Designing a minibinder for a phage ABA sandwich domain

The target was a phage ABA sandwich domain-containing protein from Bacillaceae, possibly a single domain of it. Its binding site lay along an exposed β-strand and the surrounding surface.

Target sequence: MKVKETINSLIAGIDGFSGISYKVHVDFYRNTFTVFEWGNKDNVTPFTPMERKRIGSMEEFKSEIYSLNIWEWERSYRKEEGIILDGMFWSIKLNTKGKIYESEGIECFPREWERFCQAVENLTGIPFR

Starting minibinder, 94 residues: PGPATRARTRREAIEALDELARRAERAPVATVELTVPASKAREYYRAIEELLMQGLNPLLRHVIVRIGPSSADEYTVRLTAIDQDRLERAERAQ

This is the structural model for those sequences.
């Protein structure tokens, strides 16, 4: 069993088919996050209203991140037969005390991807999908 | 929503954001809403990302940045702070 490393920061991004992109930065030392949501097309659906947004717990987020075993994720997730040009691109970078773990993909995801996205939404109150 | 500031250039928009962020000192959560032409959204996302990662306002804790399209070359910048009671309630639910 591998000893858990201290996680320092996490950066993840989604370039979605809908024309809305997301980026999240989490700093576990400062216990802060910054999340970006931007539309890159003139006719994108309006953002969800910000009124009464509820942010989640950094401690619960950190615990969920440890449970996802991101250090075991493949470096690249994509289908072997061709290029998906209009699919969702995603990336994640997990900085730990000892190593940096990076993964990315196109319409192909680790088993834990939906759990990760839900954890980000639970923390920030902003969709991450 | 908070007050809106009109700007005509990227520099003016970033200066307005920095000034509004200083006004929100001690806010546990800040929401920044920016409207720009869709063709410039990525440029502004990167500029704001760089600004925030440099820690220009260390009193801001959590930041939510939304960049939506504008039909003109004018920009609207909004900064909305979420009060400490909401943040404290969220932390107690841990």
């Amino acid at each position: 069993m591998k000893v858990k490393e201290t996680i320092n920061s996490l950066i993840a991004g989604i370039d979605g088919f809908s024309g809305i992109s997301y980026k999240v930065h989490v700093d576990f030392y400062r216990n802060t996050f910054t999340v970006f949501e931007w539309g890159n097309k003139d006719n994108v659906t309006p953002f969800t209203p910000m009124e009464r947004k509820r942010i989640g717990s950094m401690e619960e987020f950190k615990s969920e991140i440890y449970s996802l075993n991101i250090w075991e994720w493949e470096r690249s997730y994509r289908k072997e037969e061709g290029i998906i040009l209009d699919g969702m691109f995603w990336s994640i970078k997990l900085n730990t005390k000892g190593k940096i773990y990076e993964s990315e993909g196109i319409e192909c995801f680790p088993r834990e991807w939906e759990r990760f996205c839900q954890a980000v939404e639970n923390l920030t109150g902003i969709p991450f999908r | 929503p908070g007050p809106a500031t009109r700007a005509r250039t990227r520099r003016e928009a970033i200066e307005a954001l920095d000034e509004l962020a200083r006004r929100a000192e001690r806010a546990p959560v800040a929401t920044v809403e920016l409207t720009v032409p869709a063709s410039k959204a990525r440029e502004y996302y990167r500029a704001i990302e760089e600004l925030l990662m440099q820690g220009l306002n260390p009193l801001l804790r959590h930041v939510i940045v939304r960049i939506g399209p504008s039909s003109a070359d004018e920009y609207t910048v909004r900064l909305t702070a979420i009060d400490q009671d909401r943040l404290e309630r969220a932390e107690r639910a841990q």

The binder's second strand paired with target Phe33 through Gly39 by backbone hydrogen bonds, while its second helix lay across target Lys23, His25, Phe36 and Trp38. All complexes were modelled, and all binding outcomes were predicted from them rather than measured. Each round made replacements in the template, the best design so far.

1. The first round tried p.Val65Leu+p.Ile67Val. Both original residues belonged to the pairing strand, with Val65 against target Phe36 and Ile67 against target Trp38. The binder carrying them was predicted to underperform the template. Backbone pairing survived, but the binder shifted and lost links to target Asp15 and Lys23, suggesting that even conservative changes in shape could disturb the neighbouring helix.

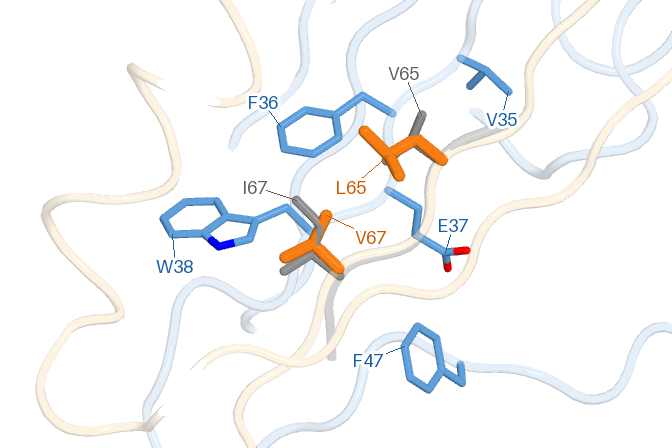
p.Val65Leu+p.Ile67Val, with old side chains gray, new ones orange, and target Val35, Phe36, Glu37, Trp38 and Phe47 blue. Dashes in these pictures mark polar contacts in a single prediction; the description keeps to bonds found in a majority of the models.

2. Next came p.Glu49Trp+p.Val63His. Binder Glu49 had formed a salt bridge with target Lys23 and a hydrogen bond to His25; Val63 had touched target Thr34. The change decreased predicted affinity. Trp49 touched only target Phe36, while His63 added a hydrogen bond to Thr34. A bulky indole may have suited the polar patch poorly, though neither replacement was tested alone.

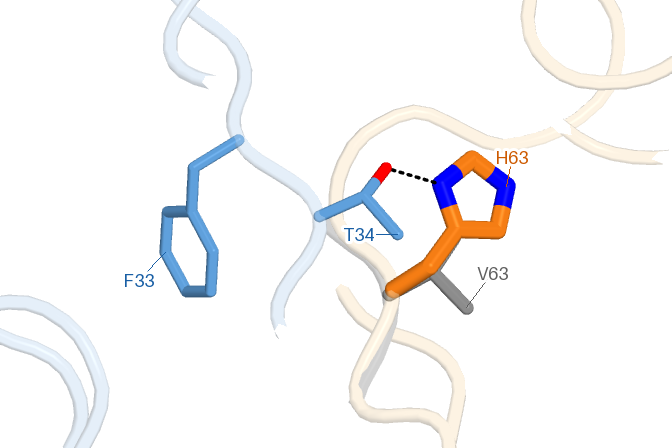
p.Val63His beside target Phe33 and Thr34.

3. In p.Glu33Gln+p.Glu49Pro, the same salt-bridging glutamate changed along with binder Glu33, which grazed target Met50. Versus the template, the variant was predicted to bind worse. Gln33 made no lasting contact, and Pro49 met target Phe36 and Trp38 as the binder moved. Proline lacks a backbone amide hydrogen and may have distorted the helix.

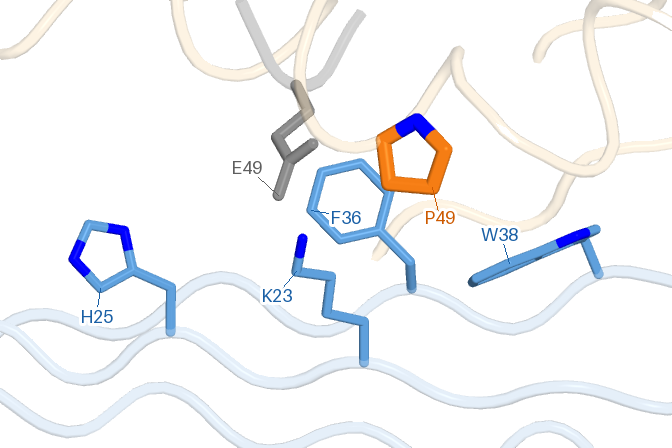
p.Glu49Pro with target Lys23, His25, Phe36 and Trp38.

4. This round made p.Tyr45Met+p.His62Leu. Binder Tyr45 had contacted target Lys23, Phe36 and Trp38. His62 had nestled among target Thr32, Phe33, Ile55 and Met58, hydrogen-bonding to the Phe33 backbone. The resulting binder fell far below the template in predicted binding. It could not be placed reliably on the target, perhaps because two well-connected rings disappeared together.

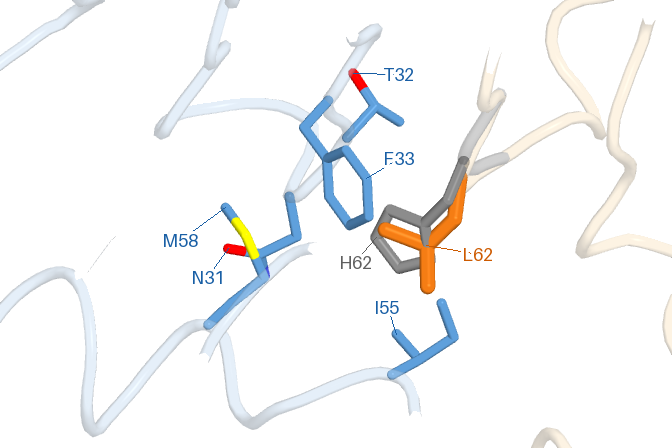
p.His62Leu with target Thr32, Phe33, Ile55 and Met58.

5. With p.Glu49Gln+p.Ile64Tyr, the binder exchanged its partner for target Lys23 and an isoleucine touching target Val35, Met50 and Ile126. Predicted affinity hardly changed, and the template stayed. Gln49 disengaged, while Tyr64 additionally reached target Phe33, Lys53 and Thr124, hydrogen-bonding to the last one's backbone. Gains on the strand may have offset losses on the helix.

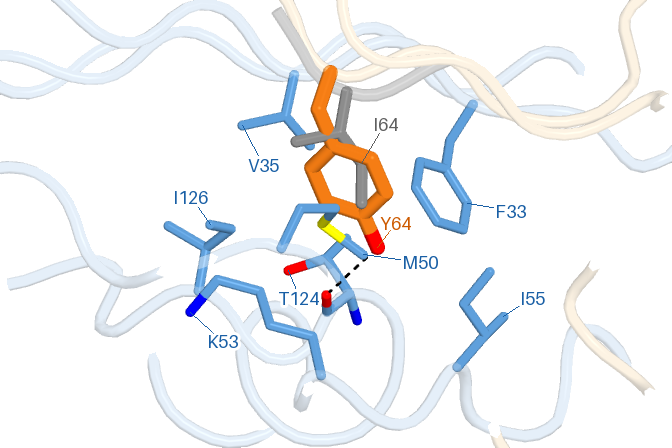
p.Ile64Tyr among target Phe33, Val35, Met50, Lys53, Thr124 and Ile126.

6. The pair p.Glu49Tyr+p.Arg86Tyr replaced the glutamate facing target Lys23 and His25, plus a third-helix arginine without stable target contact. Modelled binding was worse than the template's. Tyr49 still hydrogen-bonded to target His25 but could not form the salt bridge, and Tyr86 remained unengaged. Since glutamine had been tolerated at position 49, added bulk may have mattered alongside lost charge.

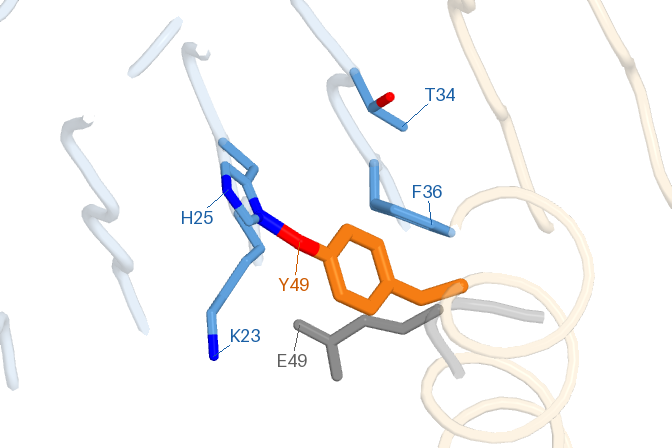
p.Glu49Tyr near target Lys23, His25, Thr34 and Phe36.

7. Then came p.Glu15Ala+p.Gly68Gln. Binder Glu15, in the first helix, had no regular target partner, and Gly68 only brushed target Phe47. This binder was predicted to outperform the template by a wide margin, and replaced it. Gln68 rested against Phe47, the binder shifted, and its Asn57 hydrogen-bonded to target Thr34. Replacing glycine plausibly added packing and steadied the strand, although Ala15 may also have contributed.

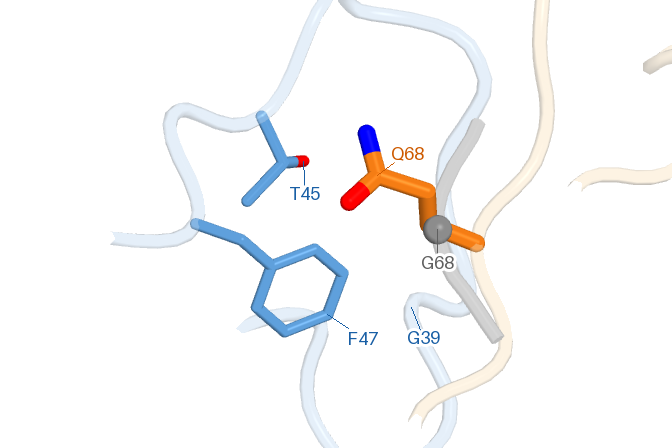
p.Gly68Gln with target Gly39, Thr45 and Phe47.

8. In p.Met53Gly+p.His62Arg, the methionine had covered target His25, Thr34 and Phe36, and the histidine had occupied the niche beside target Phe33. The change lowered computed affinity. Gly53 made no lasting contact, and Arg62 touched only Phe33, without the hydrogen bond. A long, charged side chain probably fitted the niche poorly, and glycine may have loosened the helix.

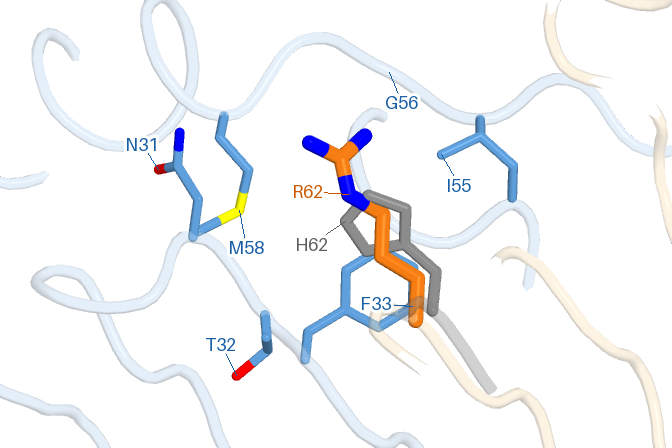
p.His62Arg among target Thr32, Phe33, Ile55 and Met58.

9. The round with p.Asn57Ile+p.His62Arg changed that histidine together with a binder loop asparagine hydrogen-bonded to target Thr34. Versus the template, predicted binding was worse. Ile57 found no partner, and Arg62 again retained only target Phe33. Two similar results with different companions pointed toward the arginine, without isolating it.

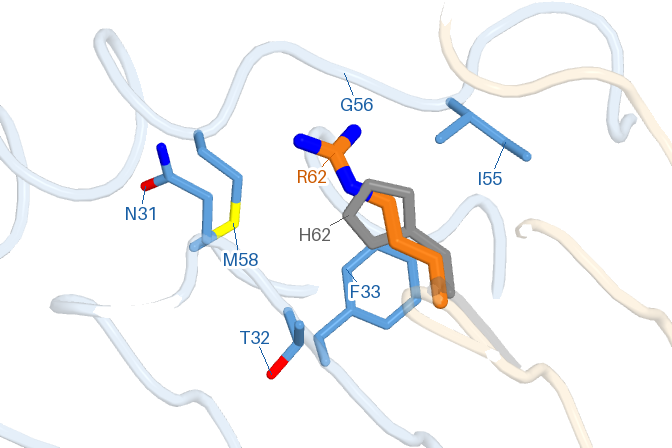
p.His62Arg with target Asn31, Thr32, Phe33, Ile55, Gly56 and Met58.

10. Next, p.Leu52Asn+p.His62Ile altered a leucine resting on target Phe36 and the histidine bonded to target Phe33. This binder was expected to underperform the template severely. Asn52 hydrogen-bonded to target Thr34, while Ile62 touched target Phe33 and Ile55 in a shifted complex. Hydrophobic contact alone apparently could not substitute for a ring that both packed and hydrogen-bonded.

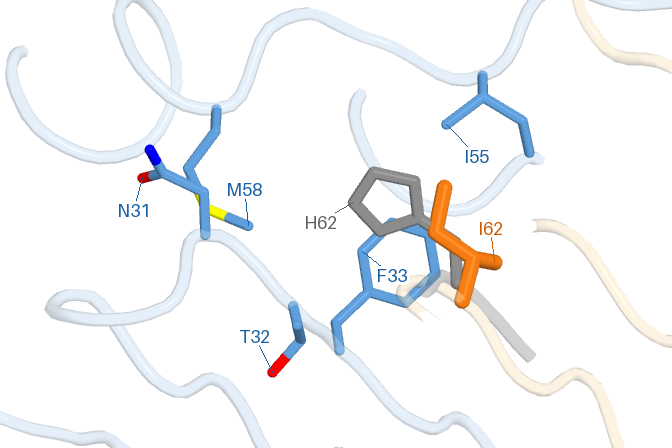
p.His62Ile beside target Thr32, Phe33, Ile55 and Met58.

11. With p.Glu49Gln+p.Val63Ala, the outgoing glutamate had contacted target Lys23, His25 and Phe36, and the valine target Thr34. Predicted affinity was essentially unaltered, so neither replacement was kept. Gln49 disengaged, while Ala63 preserved backbone bonds to target Phe33 and Val35. The binder resettled, and new contacts with target Gly39, Asn43 and Val44 may have compensated.

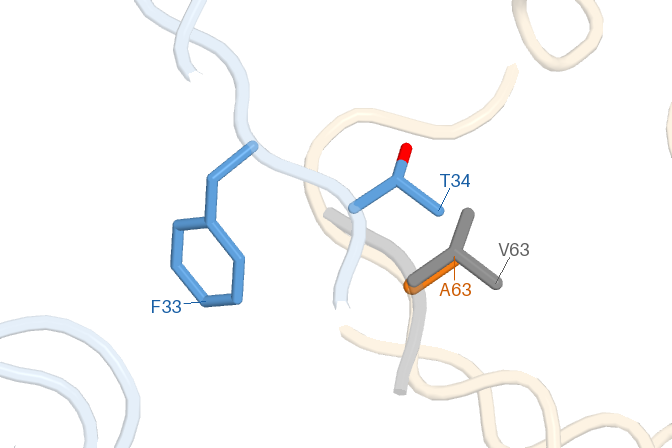
p.Val63Ala next to target Phe33 and Thr34.

12. The replacements p.Tyr44Phe+p.Arg46Leu affected two second-helix residues lacking persistent target contacts. The variant was predicted to bind better than the template and was carried forward. Neither new side chain engaged the target, although binder Tyr45 gained contact with target Phe36, and Pro69 with target Val44. Direct contacts did not explain the gain; subtly altered helix packing was one possibility.

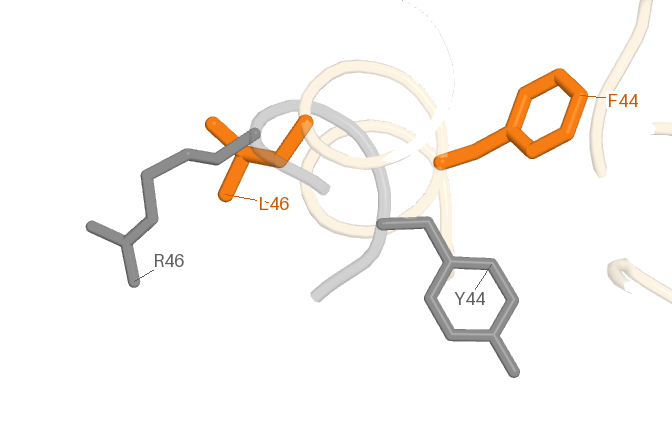
p.Tyr44Phe+p.Arg46Leu, with no target residue near enough to draw.

13. In p.His62Leu+p.Ile67Thr, the histidine had filled its niche by target Phe33, and the isoleucine had leaned on target Trp38. The binder carrying both fell far short of the template in predicted binding. Thr67 kept the backbone bonds and Trp38 contact, but Leu62 merely skimmed the target strand as the binder shifted. Losing histidine seemed the likelier cause.

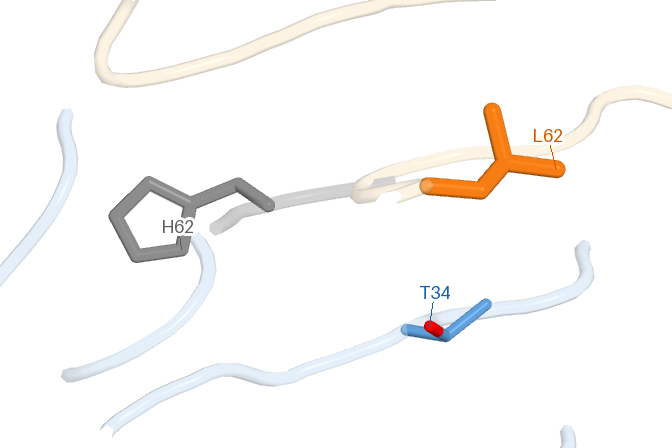
p.His62Leu near target Thr34, with the old binder superimposed on the new pose.

14. This round introduced p.Ile67Lys+p.Pro69Gln, where isoleucine had touched target Trp38 and proline target Gly39 and Val44. The change sharply decreased modelled affinity. Lys67 preserved the pairing and Trp38 contact, whereas Gln69 only grazed the target loop from Gly39 to Asn43. Proline's compact, rigid ring may have been important for seating this end of the strand.

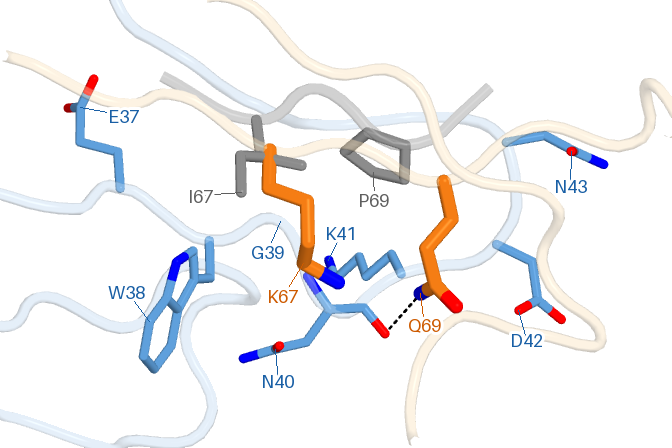
p.Ile67Lys+p.Pro69Gln along target Glu37 through Asn43.

15. Next was p.Ala41Ile+p.Ile67Arg. Binder Ala41 had brushed target Trp38 and Gly39, while Ile67 had paired with target Glu37 and Gly39. Predicted binding was about equal to that of the template, which stayed. Ile41 made no lasting contact; Arg67 lost the Gly39 bond but still lay against Trp38, presumably through its long side chain. This tolerance of positive charge cast further suspicion on the previous round's proline replacement.

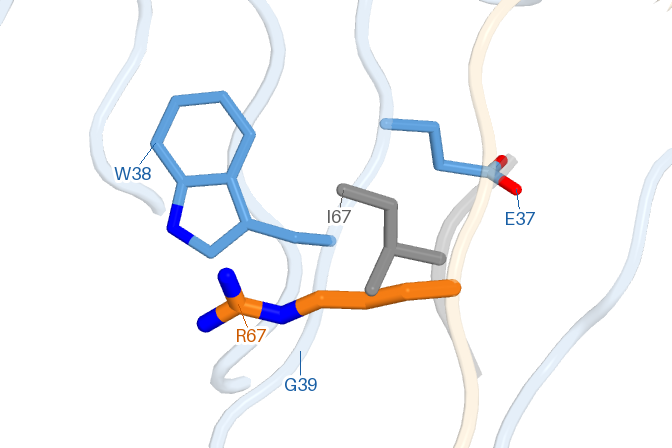
p.Ile67Arg with target Glu37, Trp38 and Gly39.

16. The pair p.His62Trp+p.Val65Glu replaced the histidine beside target Phe33 and the valine against target Phe36. This binder was predicted to underperform the template greatly, and no dependable arrangement of the complex emerged. Tryptophan may have been too large for the niche, or glutamate too costly to bury against an aromatic ring.

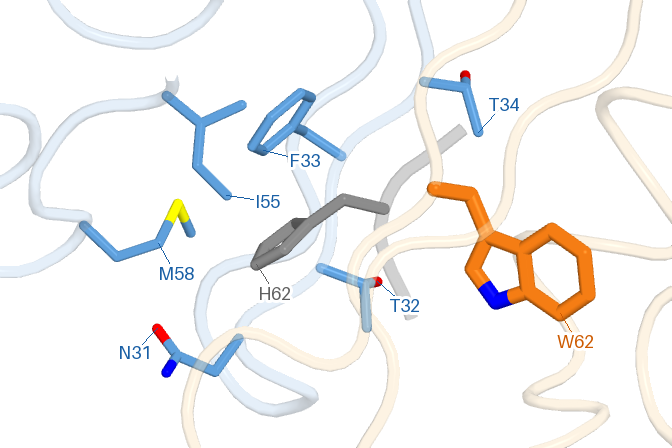
p.His62Trp with target Thr32, Phe33, Thr34, Ile55 and Met58.

17. In p.Glu12Leu+p.Met53Ala, the first-helix glutamate had no stable target contact, while the methionine touched target His25 and Thr34. The change increased predicted affinity, giving a new template. Neither new residue engaged the target, but binder Ala41, Ile48 and Leu52 gained contacts with target Trp38, Phe36 and Thr34, respectively. Small, helix-favoring alanine may have let the second helix settle, though an indirect effect of Leu12 remained possible.

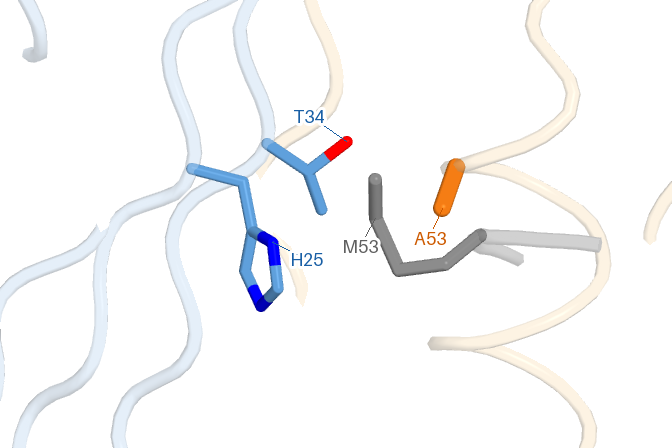
p.Met53Ala beside target His25 and Thr34.

18. With p.Ile48Leu+p.Gln68Met, the isoleucine had touched target Phe36, and the glutamine had rested on target Phe47 while hydrogen-bonding to the Thr45 backbone. The variant was predicted to bind about as well as the template and was not adopted. Leu48 only brushed Phe36, and Met68 kept just the Phe47 contact, suggesting that the hydrogen bond was dispensable.

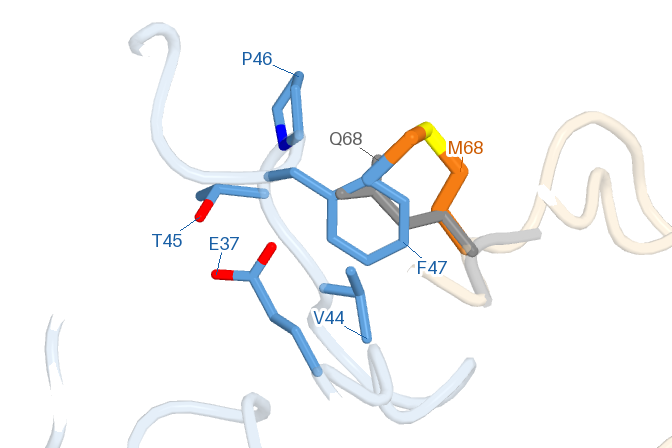
p.Gln68Met with target Glu37, Val44, Thr45, Pro46 and Phe47.

The best design came from round 17 and carried p.Glu12Leu+p.Glu15Ala+p.Tyr44Phe+p.Arg46Leu+p.Met53Ala+p.Gly68Gln. It was predicted to bind far better than the starting binder, with a confidently modelled interface.

Final sequence: PGPATRARTRRLAIAALDELARRAERAPVATVELTVPASKAREFYLAIEELLAQGLNPLLRHVIVRIQPSSADEYTVRLTAIDQDRLERAERAQ

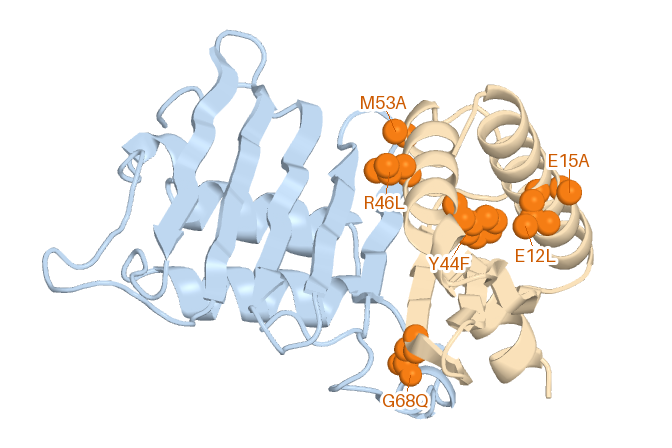
The whole final complex, with the target pale blue, the binder pale orange and side chains differing from the start as orange spheres.

Overall, the predictions favored a binder strand whose Val63, Val65 and Ile67 paired with the target backbone from Phe33 to Gly39, with Arg66 forming a salt bridge to target Glu37. At one end they favored His62, a compact ring able to hydrogen-bond among target Thr32, Phe33 and Ile55. At the other they favored glutamine or methionine at position 68 against target Phe47, followed by Pro69 against the target loop. On the binder's helix, Tyr45 and Ile48 covered the target's aromatic patch at Phe36 and Trp38, Glu49 met target Lys23 and His25, and alanine sufficed at position 53. Less polar residues outside the contact surface accompanied every gain, for reasons the contacts left unclear.

The predictions argued most consistently against replacing binder His62: every variant with leucine, isoleucine, arginine or tryptophan there lost ground. They also disfavored designs with an aromatic residue or proline at binder position 49, glutamate at 65 or glutamine at 69. Because replacements always came in pairs, the preferences that recurred with different partners were the most trustworthy.